The target is an archaeal NIPSNAP domain-containing protein.

Target sequence: MAMYMLYKTTAKSSKEMDDLRVQFQEIYKRHNVDIVGFWTNADAEKEFFYMSRYENEGDYKRKVEELHSDEEYKRLTSKVKEARMDFQSTRLIPKWVAE

Starting minibinder sequence: NDESEDMTAEELEARILSLEDELEDLEFQLDMLQSVLSAAQKSPDANSPKGRRTIRLLKSMIASTKFEIAEVKAEIRRLKKKQ

All structures, and all gains or losses in binding, are computed rather than measured.

The first variant makes the swap R56K in helix 2 of the binder, where the arginine hydrogen-bonds to the backbone of target E99. Per the model, R56K probably leaves recognition of the target intact. The lysine keeps no lasting contact, which suggests that the hydrogen bond contributes little. The starting design remains the incumbent, the best design so far, which is replaced only when a variant improves on it.

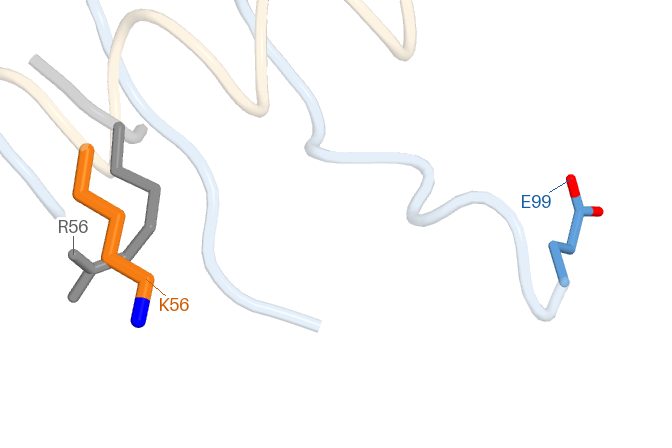
R56K beside target E99, with the old side chain in gray, the new one in orange and the target in blue. Each close-up shows one of several predicted models, with close polar atoms joined by dashes; a bond that most other predictions lack is treated as absent in the text.

S35Y replaces a helix 1 serine that rests against target F49. In terms of predicted binding, it is a large step backward from the incumbent. The binder can no longer be placed reliably, perhaps because a tyrosine ring has no room beside F49.

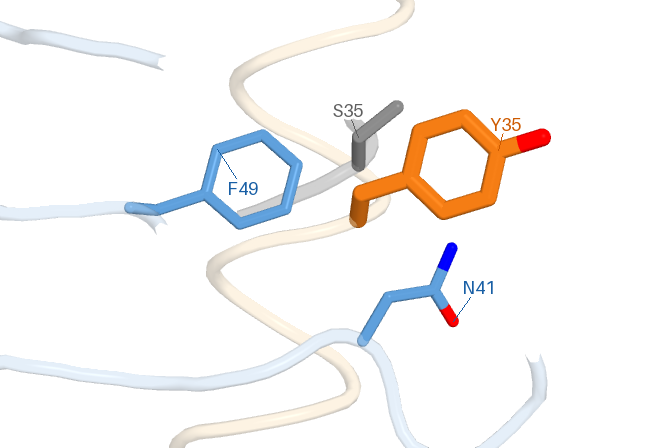
S35Y with target N41 and F49.

S64N alters a helix 2 serine that only grazes target K95 and W96. When it is introduced into the incumbent, modelled binding improves, and the swap is carried forward. The asparagine lies against target P94 and W96 and hydrogen-bonds to the backbone of K95 and W96. Its longer amide side chain probably reaches main-chain groups in this loop that serine cannot.

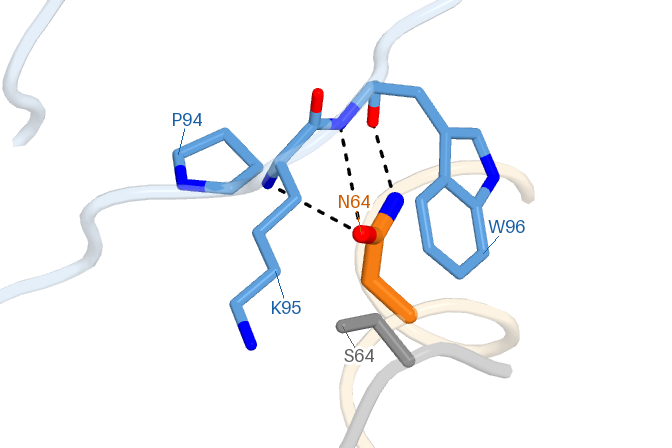
S64N with target P94, K95 and W96.

The next variant pairs L33W, at a leucine touching target L6 and L92, with S60I, at a serine touching target V97. One would expect it to bind far more weakly than the incumbent. No dependable arrangement of the complex emerges. Either larger side chain could crowd the interface, and their effects cannot be separated.

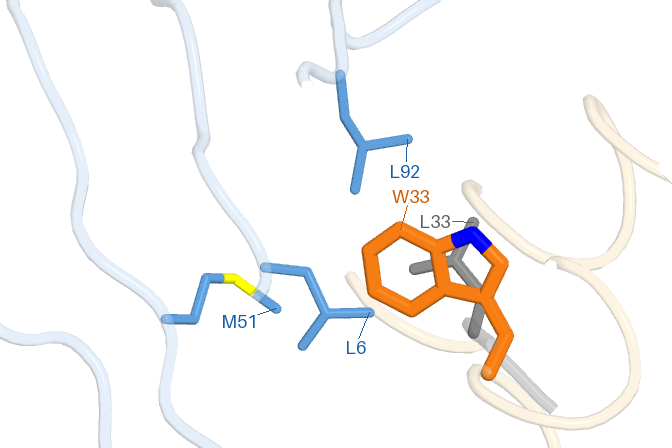
L33W with target L6, M51 and L92.

K42R and A63V are made together. Binder K42 touches target A42 and forms a salt bridge with D43, while binder A63 brushes target W96. Per the model, the pair probably impairs recognition. The arginine retains the lysine's contacts, and the valine has no persistent partner. These small differences do not clearly explain the loss.

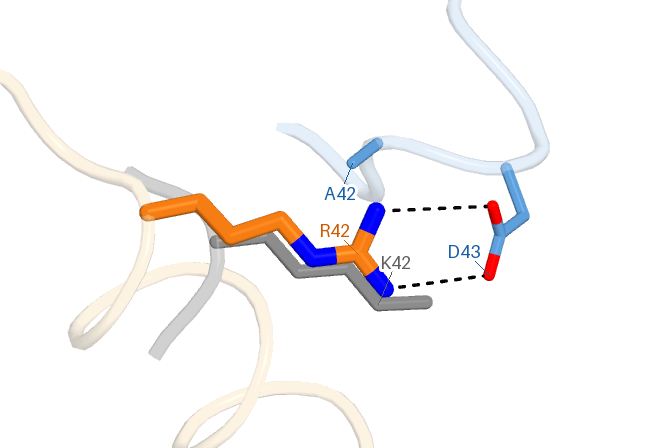
K42R with target A42 and D43.

T54A trims a helix 2 threonine that sits against target W39. In terms of predicted binding, it is an improvement over the incumbent, and it is retained alongside S64N. The alanine still meets W39. Binder K50 gains a hydrogen bond to the backbone of target I35, and binder R53 gains a salt bridge with target D34, though it also nears the target's like-charged R53. Meanwhile, binder F28 parts from target Q88, and binder L33 from target L6 and L92. The smaller, helix-favoring residue may let the binder settle differently around W39.

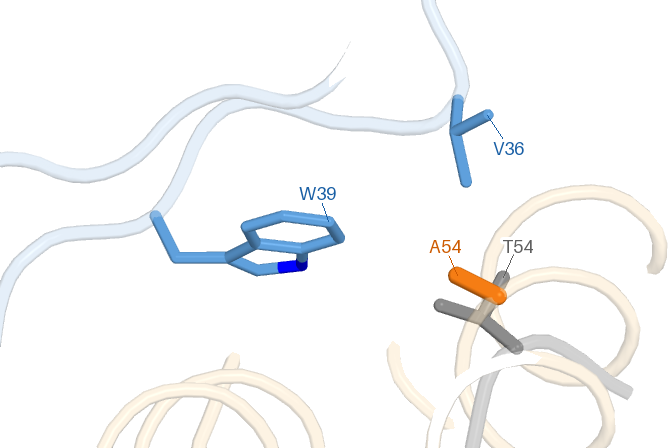
T54A with target V36 and W39.

R56M revisits binder R56, which now only skims target A98 and E99. When it is introduced into the incumbent, computed binding is essentially unchanged. The methionine makes marginal contact with A98. Taken with R56K, this suggests that neither arginine nor a positive charge is needed here.

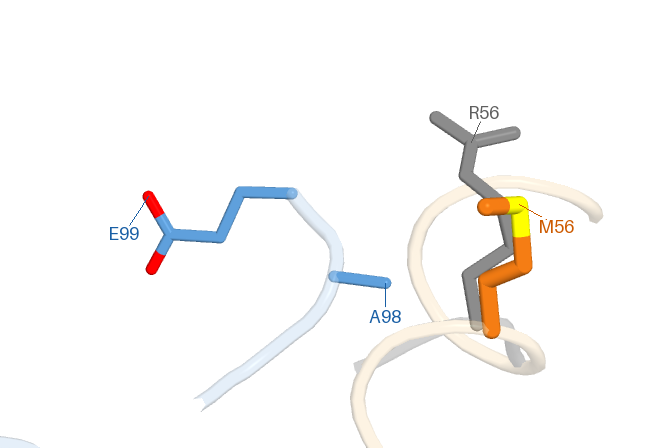
R56M with target A98 and E99.

V36Y replaces a helix 1 valine nestled among target L6, W39 and F49. One would expect this variant to bind much more weakly than the incumbent. The model finds no convincing placement for it. Valine apparently fits a hydrophobic hollow too small for a long aromatic side chain with a polar tip.

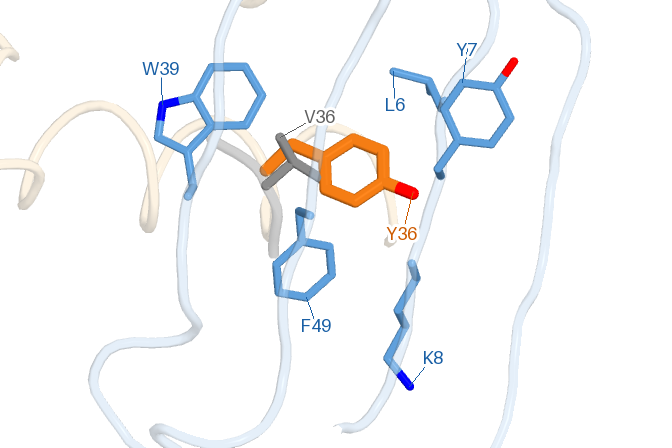
V36Y with target L6, Y7, K8, W39 and F49.

K50R changes the helix 2 lysine that hydrogen-bonds to the backbone of target I35. Per the model, the swap probably preserves recognition. Arginine makes the same bond, so either long hydrogen-bond donor seems to serve.

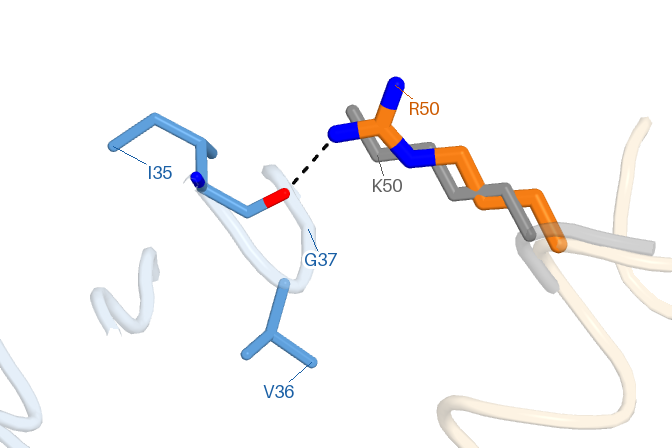
K50R with target I35, V36 and G37.

A40E, at a helix 1 alanine against target W39, comes with E71Q, at a helix 2 glutamate without a regular target partner. In terms of predicted binding, the combination is a major step backward from the incumbent. The bound geometry becomes uncertain. Forcing a larger, charged group against the tryptophan is a plausible cause, although neither swap is tested alone.

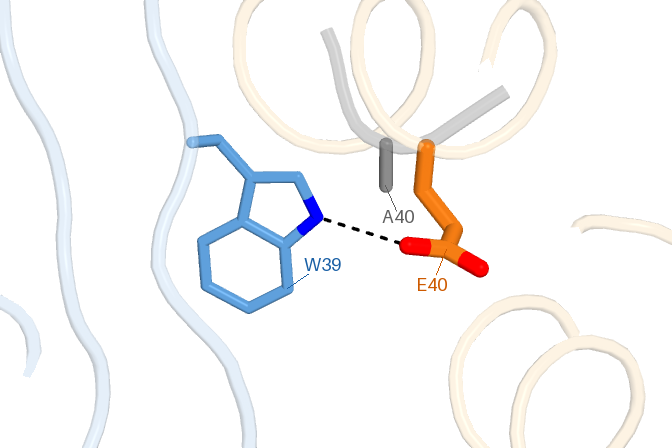
A40E with target W39.

A39L enlarges a helix 1 alanine that contacts target F49. When it is introduced into the incumbent, predicted binding stays about the same. The leucine reaches target W39, T40 and N41 as well as F49. Elsewhere, binder N64 regains contact with target P94, while binder K42 loses contact with target A42. There appears to be room here, but little net reward for filling it.

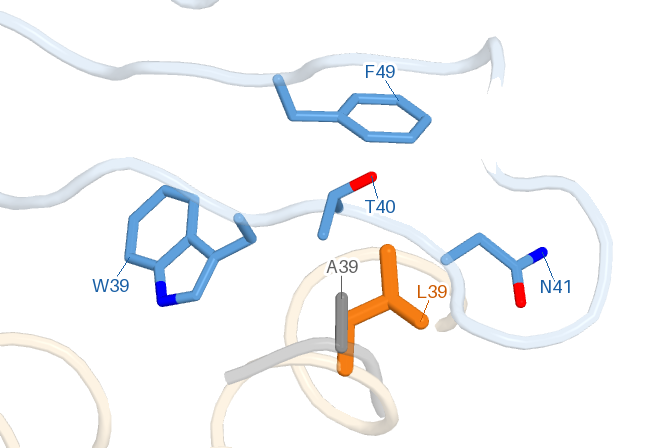
A39L with target W39, T40, N41 and F49.

E68D shortens a helix 2 glutamate that is in only glancing contact with target K95. One would expect this variant to bind about as tightly as the incumbent. The aspartate forms a salt bridge with K95, but the cost of displacing water from the charges may offset their attraction.

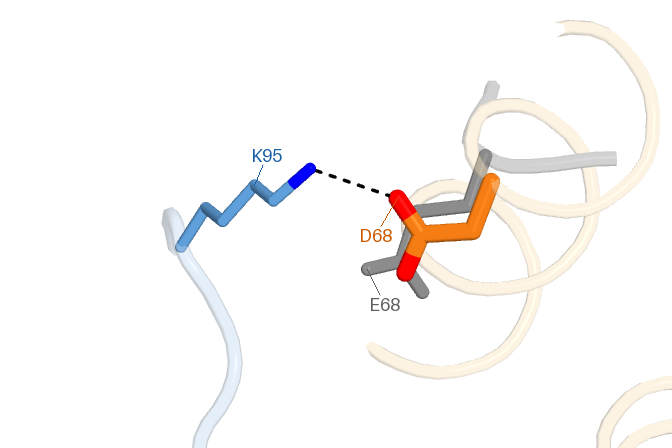
E68D with target K95.

A39I puts a branched side chain in place of the binder alanine next to target F49. Per the model, recognition is probably unaffected. The isoleucine touches target W39, N41 and F49. Binder F28, Q29 and L33 pick up target Q88, T90 and L6, respectively, while binder K42 again leaves target A42. As with leucine, the added surface seems tolerated but unnecessary, and the incumbent keeps alanine.

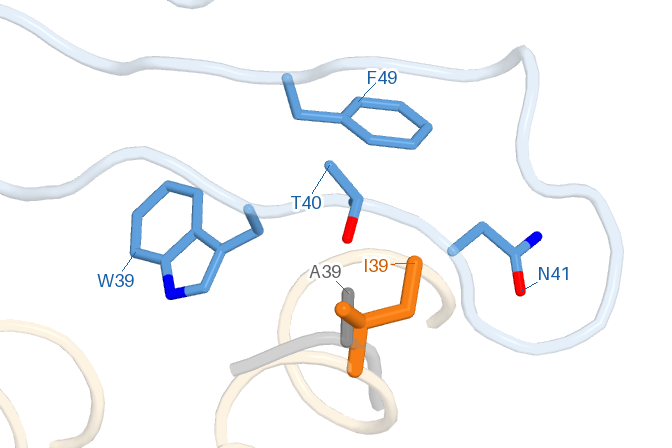
A39I with target W39, T40, N41 and F49.

L17F and L58I are introduced together. Binder L17, in helix 1, has no sustained target contact, whereas L58, in helix 2, leans on target W39. In terms of computed binding, the pair is an improvement over the incumbent, and both swaps are carried forward. F17 stays off the target and I58 still meets W39. Binder F28 regains target Q88, and binder M32 adds target S89 and T90. The hydrogen bond from binder K50 disappears, as do the attractive and repulsive pairings of binder R53. The helices may have shifted to seat helix 1 better on the target's strands, but neither swap can be credited alone.

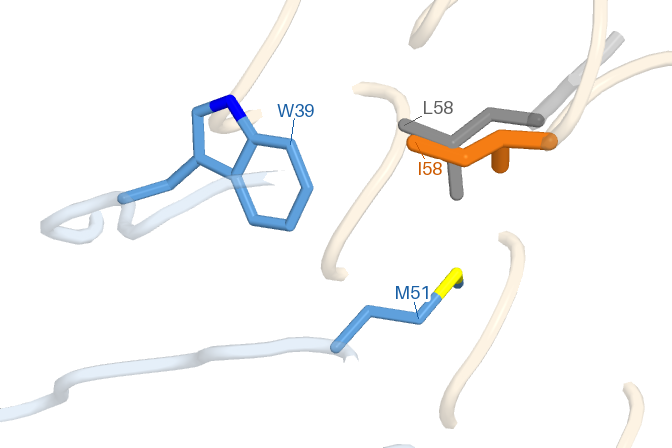
L58I with target W39 and M51.

S38D adds a negative charge at a helix 1 serine that does not consistently touch the target. When it is introduced into the incumbent, modelled binding hardly changes. The aspartate lies near the like charge of target D43, and solvent or nearby binder K42 may soften the repulsion.

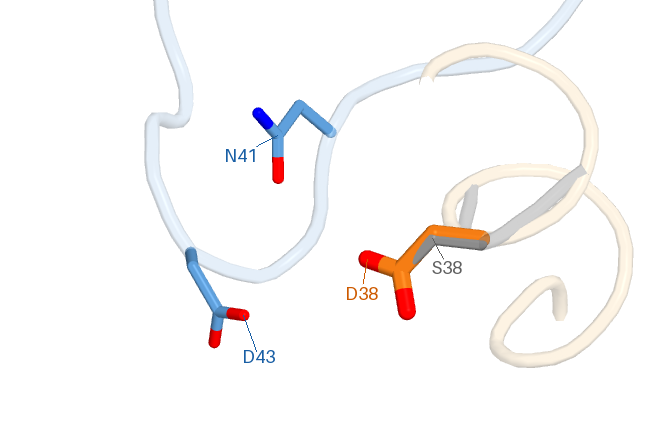
S38D with target N41 and D43.

D31S removes a helix 1 charge that has no stable partner on the target. One would expect the variant to bind roughly as tightly as the incumbent. The serine is equally unengaged, so this position probably contributes little to the interface.

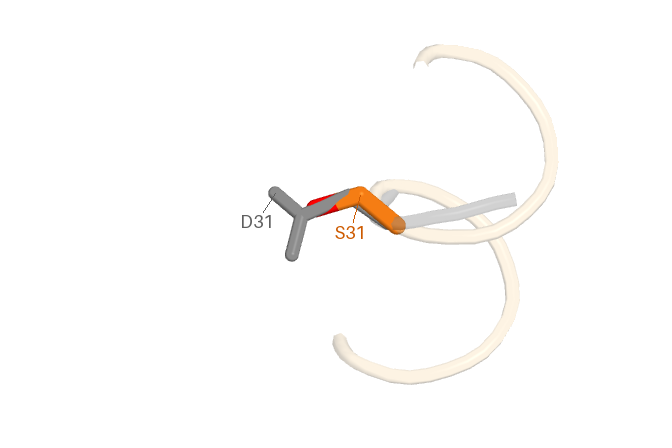
D31S, with no target residue close enough to be drawn.

L57T replaces a helix 2 leucine lodged against target Y4, V36 and V97. Per the model, the swap probably impairs recognition. Threonine keeps only the contact with Y4, and is presumably too short and polar to cover the target's valines.

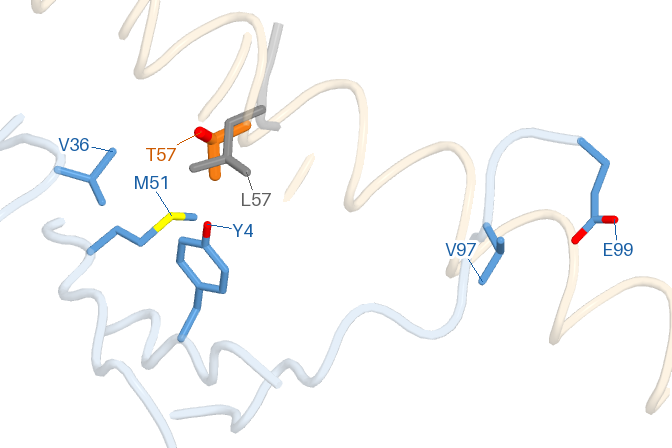
L57T with target Y4, V36, M51, V97 and E99.

E10K reverses the charge of a helix 1 residue outside the interface. In terms of predicted binding, it is neither a gain nor a loss relative to the incumbent. The lysine also finds no target partner, which likely explains the indifference to charge.

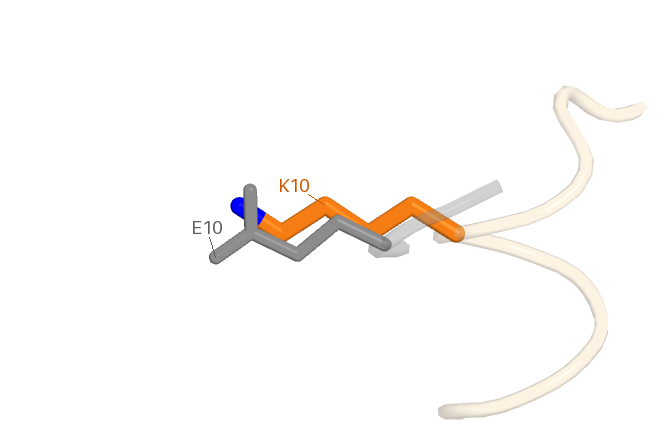
E10K, with no target residue near enough to be shown.

The best design overall carries L17F, T54A, L58I and S64N. Its interface is modelled with confidence, and it is predicted to bind far better than the starting design.

Final sequence: NDESEDMTAEELEARIFSLEDELEDLEFQLDMLQSVLSAAQKSPDANSPKGRRAIRLIKSMIANTKFEIAEVKAEIRRLKKKQ

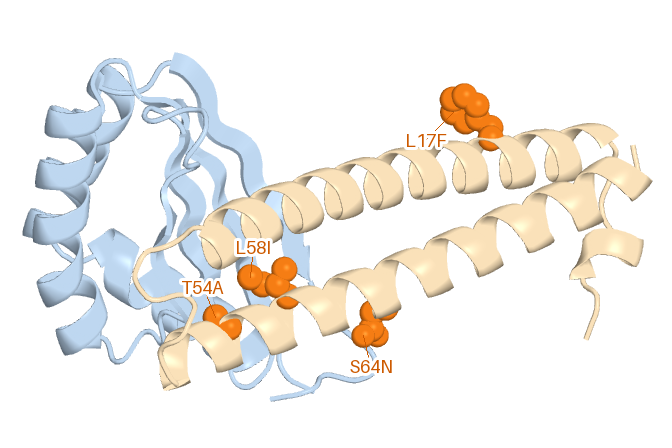
The final complex, with the target in pale blue, the binder in pale orange and side chains that differ from the start as orange spheres.

Against this target, the predictions favor a closely fitted, largely hydrophobic face laid across the strands. On helix 1, binder F28, Q29, M32 and L33 cover the region around target L6, Q88, T90 and L92, while compact S35, V36 and A40 fit around target F49 and W39. On helix 2, the favored set is a small A54 and an aliphatic I58 (tested only with L17F) beside target W39, a full-length nonpolar L57 against target Y4, V36 and V97, and M61 over target Y4, M51 and L92. The target's C-terminal loop suits polar side chains that reach its backbone, notably binder N64, with S60 alongside. Binder K42 keeps a salt bridge to target D43.

The predictions argue against bulky aromatics at binder positions 35 and 36, a short polar residue at 57, and the combinations L33W with S60I, A40E with E71Q, and K42R with A63V. Larger aliphatic residues at binder position 39, a salt bridge from position 68 and changes of charge at the periphery are tolerated, but bring no predicted gain.